Shaping a minibinder against a DUF2442 domain-containing protein

The starting design is a helical minibinder of 70 residues that lays its first two helices against the target, a DUF2442 domain-containing protein from Pseudomonadaceae. Every structure and binding effect described here is computed, not measured.

Target sequence: MNSKLRIAAVEPLPAKHSLRLTWSDGRALNVNLAEAIHTFAVLTPLQDPALFQQAQVGEWGFDVAWPGDIEVSAATLYRLAMEQAGQAMPKRAFKDWMHRHGLSLTGAAQALHLTRRTITAYSSGPNPIPYHIALACKGWEVLHGAGSYPVAESERGQYCVEAASTKPKKSASKRKPTNKNGAL

Starting design: MKSEIEKVAEEIKDVVLDAYNRYSGNEDKFPKNLKKPRRRRRRAIEFIEKLKSGEALPSDAEKFLKELFQ

The binder's first helix runs past target R6, F62 and S73. Its second covers target F40 and W60 and sets arginines against the acidic E59, D63 and E71. Below, edited residues are always the binder's, and the partners they touch are the target's.

Round 1 combines E10→N, E27→D and R42→Y. E10 and R42 form salt bridges with target R6 and E59, while E27 rests against K91. The variant and the starting design are predicted to bind about equally, so the start stays. D27 pairs with target R79 and K91, perhaps offsetting the two lost bridges.

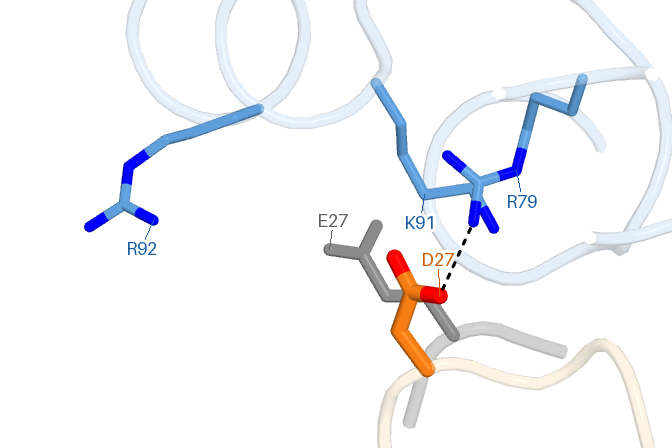
E27→D beside target R79, K91 and R92, with the old side chain gray, the new one orange and target residues blue. Only one of the repeated predictions is pictured each time, with dashes for its possible hydrogen bonds; the discussion ignores those that don't recur across predictions.

Round 2 makes K13→R, V16→T and Y20→W. K13 touches target R6 and W60, V16 touches F62, and Y20 hydrogen-bonds to D63 and E71. The edits likely make a tighter binder, which becomes the best design so far. R13 and T16 each reach both target W60 and F62, and W20 hydrogen-bonds to the F62 backbone. Fuller coverage of this aromatic pair may outweigh the salt bridges lost at target R6.

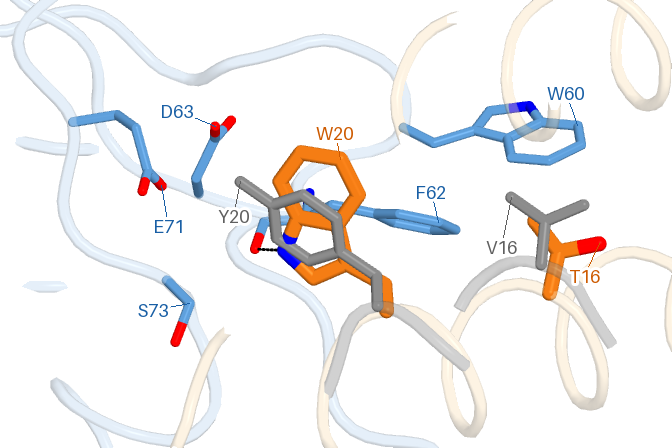
Y20→W and V16→T with target W60, F62 and D63.

Round 3 tries E27→L and K52→R. E27 now touches target F40 and pairs with R79, while K52 has no lasting partner. With these edits, modelled binding is weaker than for the best design so far. L27 meets target F40 and T76, but the salt bridge goes and binder F30 leaves F40, either of which may contribute.

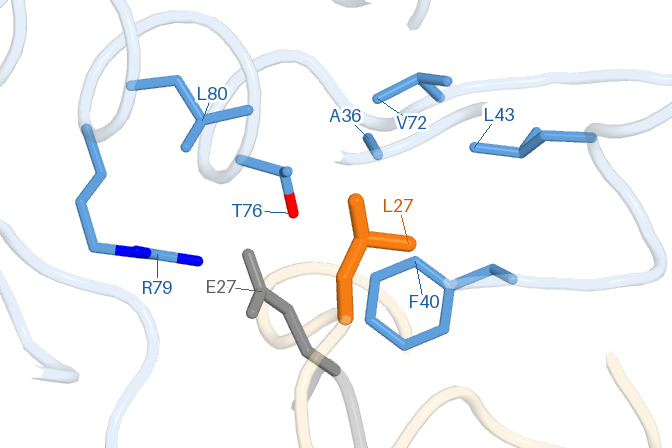
E27→L with target F40, T76 and R79.

Round 4 introduces D18→E, S24→T and E62→D. D18 grazes target S3, S24 grazes S73 and T76, and E62 lies outside the interface. Against the best design so far, the variant is predicted to bind far more weakly. It cannot be placed reliably on the target, leaving the effect of these conservative edits unexplained.

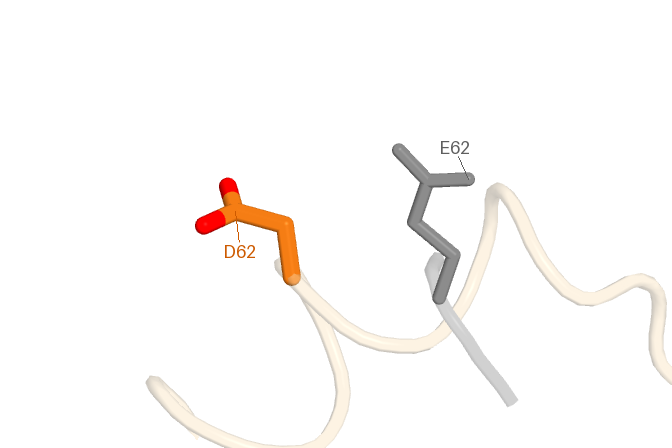
E62→D, overlaid on the earlier design's pose, with no target residue near enough to draw.

Round 5 pairs S24→T, beside target S73 and T76, with E27→L, at F40 and R79. The pair likely makes a looser binder. T24 makes only glancing contact, while L27 again trades target R79 for T76 and binder F30 loses F40, suggesting a cause shared with round 3.

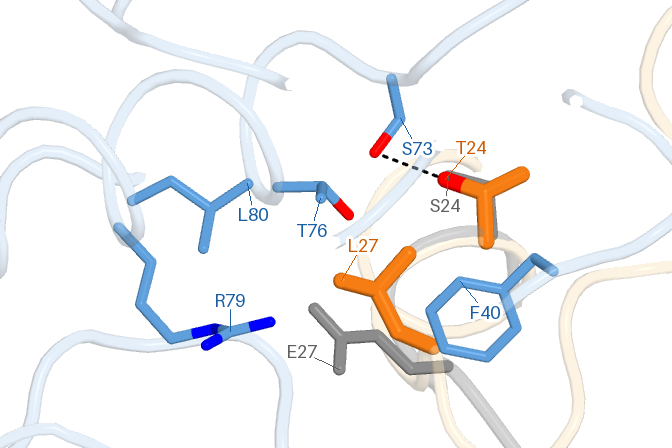
E27→L and S24→T with target F40, S73, T76 and R79.

Round 6 joins D18→E, E27→L and I48→V. D18 brushes target S3, E27 meets F40 and R79, and I48 leans on W60. With all three in place, predicted binding is stronger, and they are carried forward. E18 has no stable contact, V48 keeps target W60, and L27 touches F40 and T76 as it did in the two losing variants. The contacts do not explain the reversal.

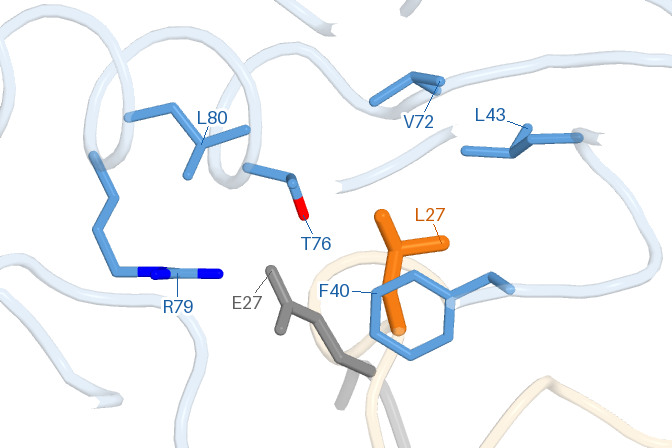
E27→L with target F40, L43, V72 and T76.

Round 7 tests R13→K and D28→L. R13 spans target R6, W60 and F62, and D28 pairs with K95. Compared with the best design so far, the variant is expected to bind more weakly. K13 retains only target W60. That narrower coverage or the lost K95 bridge may cost more than is gained from L28 meeting F40 and L43 and from renewed bridges to R6.

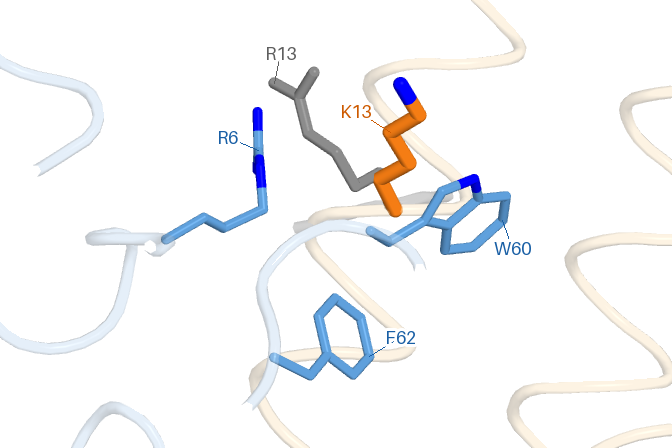
R13→K with target R6, W60 and F62.

Round 8 makes T16→V, L27→F and R41→M. T16 touches target W60 and F62, L27 touches F40 and T76, and R41 bridges E59 and D63. These edits likely loosen binding. V16 loses target W60, F27 loses T76, and M41 keeps the arginine's packing without its salt bridges or backbone hydrogen bond. Removing a positive charge from this acidic patch is a plausible cause.

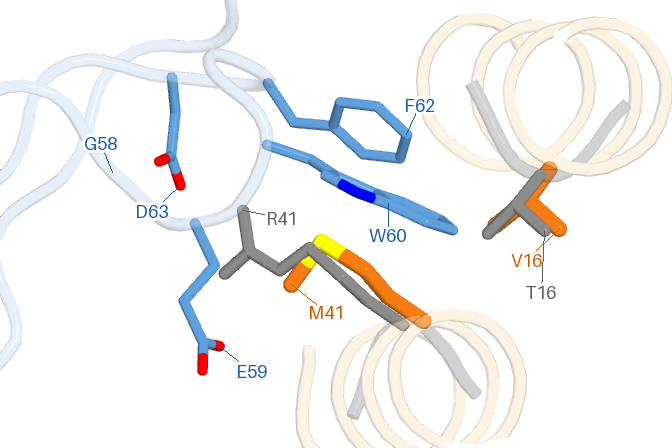
R41→M and T16→V with target E59, W60, F62 and D63.

Round 9 combines K29→R, L34→S and I45→K. K29 has no regular partner, L34 lies against target E71, and I45 covers E59 and W60. With these changes, computed binding is weaker. S34 no longer reaches the target and K45 keeps only W60, which points to lost packing along the second helix.

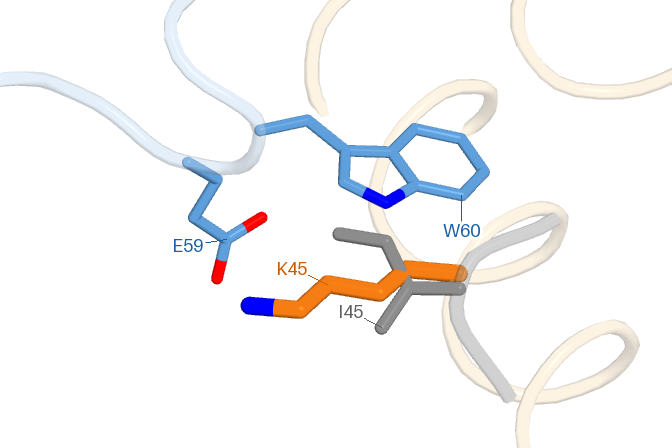
I45→K with target E59 and W60.

Round 10 applies P31→G and P37→L to two prolines that make no persistent target contact. The variant is predicted to bind more tightly and becomes the best design so far. Neither new residue engages the target, but binder S24 and G25 gain hydrogen bonds to target S73 and K91, and L27 shifts from T76 to V72. Proline disrupts helical hydrogen bonding, so its removal may let the second helix settle differently.

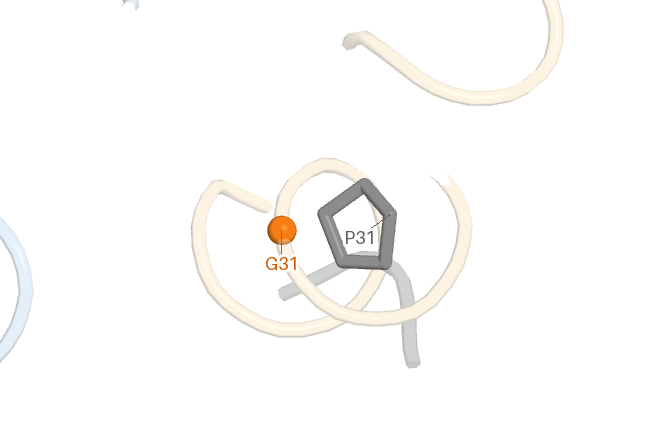
P31→G, with no target residue near enough to draw.

Round 11 tries L17→F and L34→F. L17 sits among target K4, R6 and F62, and L34 against E71. The result is likely a looser binder. F17 adds target L5 and A74 and F34 keeps E71, but binder D14 loses K4 and S24 loses its bond to T76. The larger rings may displace their neighbours.

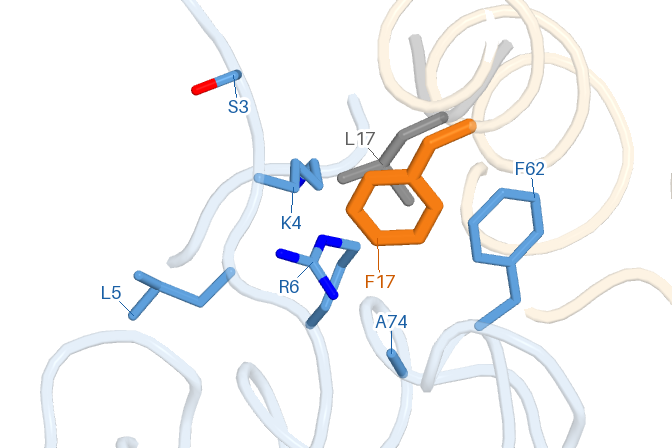
L17→F with target K4, L5, R6, F62 and A74.

Round 12 introduces R41→F, R42→Y and A44→I. Both arginines pair with target E59, R41 also with D63, and A44 touches W60. With these edits, predicted binding is far weaker. No dependable pose emerges, although lost charge pairing and crowding at target W60 are reasonable suspects.

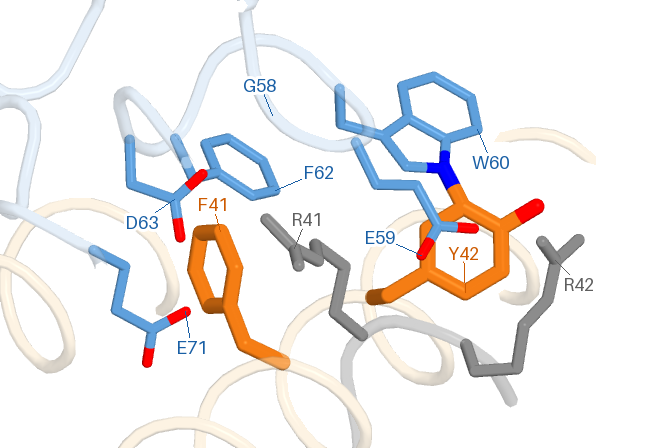
R41→F and R42→Y with target E59, W60, F62 and D63.

Round 13 makes G25→A, F30→I and I45→T. The G25 backbone bonds to target K91, F30 covers E71 and S73, and I45 covers E59 and W60. Against the best design so far, the variant is modelled as binding much more weakly. T45 gains a hydrogen bond to target E59, but A25 exchanges K91 for P126, I30 only skims E71, and bonds to S73 and T76 disappear. The binder's loop and its surroundings may have shifted.

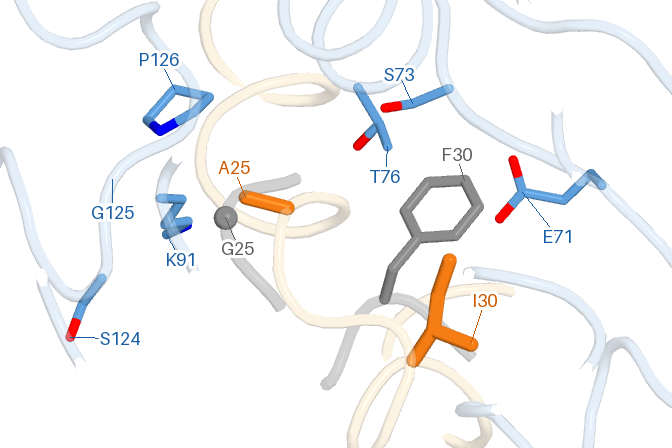
G25→A and F30→I with target E71, S73, K91 and P126.

Round 14 tests L27→R, F30→Y and L34→K. L27 contacts target F40 and V72, F30 contacts E71 and S73, and L34 contacts E71. The edits likely weaken binding. Y30 hydrogen-bonds to target E71, but R27 loses V72, K34 hardly reaches D69 or E71, and binder W20 and S24 lose their bonds to S73. Nonpolar packing seems to serve this stretch better than added charge.

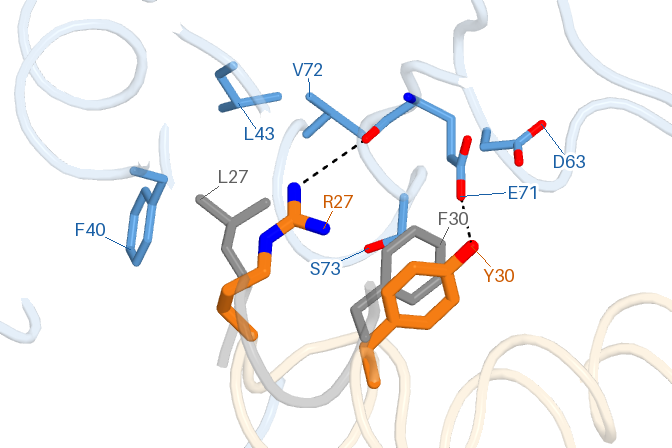
L27→R and F30→Y with target F40, E71, V72 and S73.

Round 15 pairs L34→F and V48→A, at residues touching target E71 and W60 respectively. With both in place, expected binding is weaker. Those contacts survive, yet binder W20, G25 and L27 lose their links to target S73, K91 and V72. Changing side-chain sizes may alter how the whole helix sits.

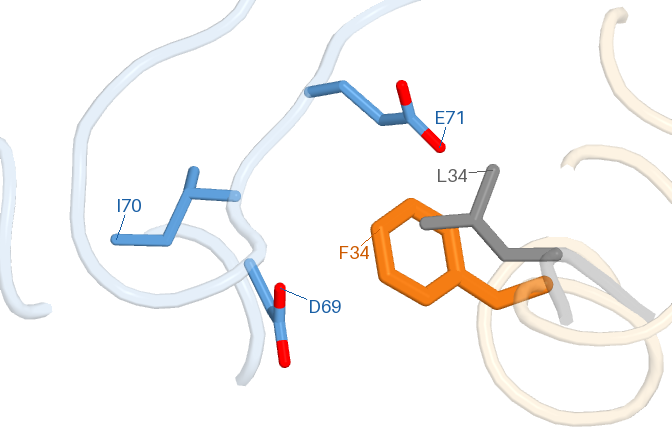
L34→F with target D69, I70 and E71.

Round 16 combines D14→M, R38→A and R42→M. D14 forms a salt bridge with target K4, R38 with D69 and E71, and R42 with E59. Relative to the best design so far, the variant is predicted to bind far more weakly. Its placement is uncertain, but neutral side chains cannot keep those bridges, which probably matters.

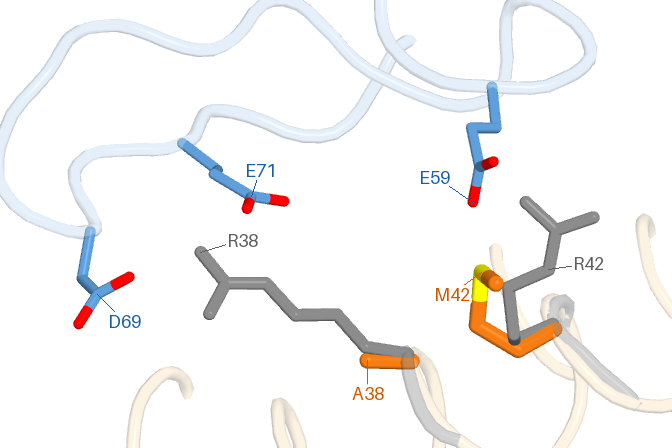
R38→A and R42→M, overlaid on the earlier design's pose, with target E59, D69 and E71.

Round 17 tries S24→T and F30→S. S24 hydrogen-bonds to target S73 and T76, and F30 lies over E71 and S73. The pair likely gives a looser binder. S30 falls out of contact, T24 bonds to target S73 through its backbone, and binder G25 and R38 lose their bonds to K91 and E71. The missing ring and a rearranged loop could both contribute.

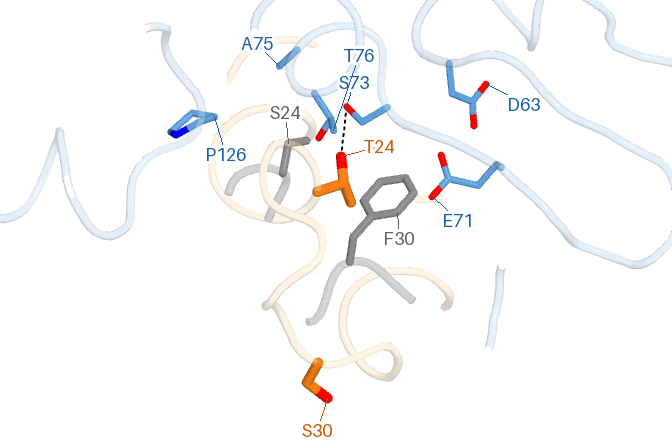
S24→T and F30→S with target E71, S73 and T76.

Round 18 makes S24→T, G25→A and R42→Q. S24 bonds to target S73 and T76, G25 to K91, and R42 pairs with E59. With these edits, computed binding is weaker. T24 keeps only target S73, A25 moves to P126, and Q42 scarcely meets E59, so lost polar contacts are the likely cause.

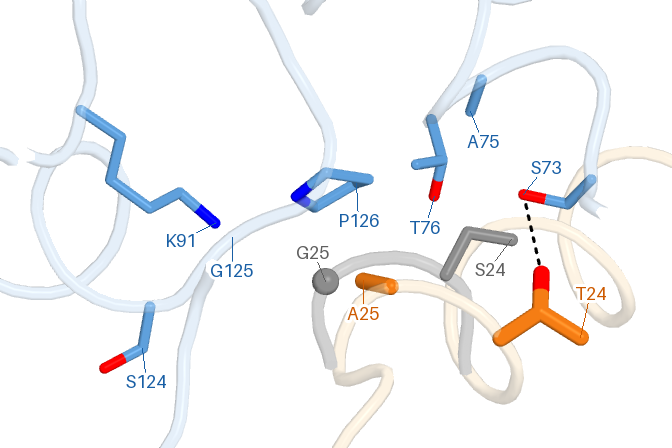
G25→A and S24→T with target S73, T76, K91 and P126.

The best design overall comes from round 10 and is predicted to bind far better than the start, with a confidently modelled interface. It carries K13→R, V16→T, D18→E, Y20→W, E27→L, P31→G, P37→L and I48→V.

Final design: MKSEIEKVAEEIRDVTLEAWNRYSGNLDKFGKNLKKLRRRRRRAIEFVEKLKSGEALPSDAEKFLKELFQ

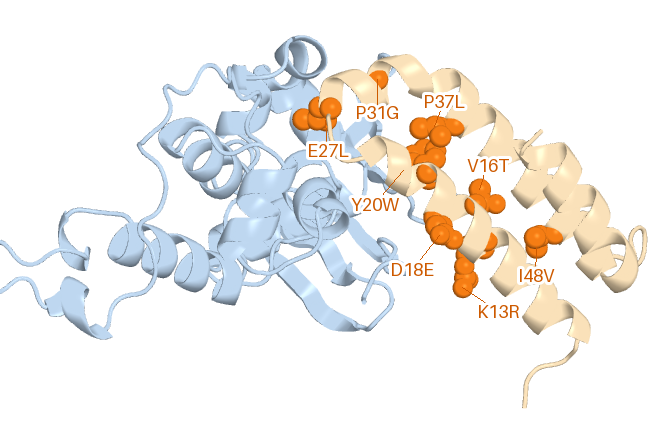
The final complex, with the target pale blue, the binder pale orange and side chains that differ from the start as orange spheres.

The predictions favor a binder that surrounds target W60 and F62, using R13, T16, L17 and W20 from one helix and nonpolar A44, I45 and V48 from the other. They also favor complementary charges, with binder R38, R41 and R42 facing target E59, D63, D69 and E71, and binder D14 facing target K4. Around the binder's turn, they prefer small S24 and G25 for hydrogen bonding, L27, F30 and L34 for packing, and a second helix without its prolines.

Because the edits came in groups, no single preference is isolated, and L27 in particular depends on its company. The changes to avoid are those that recur among the predicted losses: enlarging binder position 24 or 25, replacing F30 or L34, making I45 polar and, above all, removing several interface arginines at once.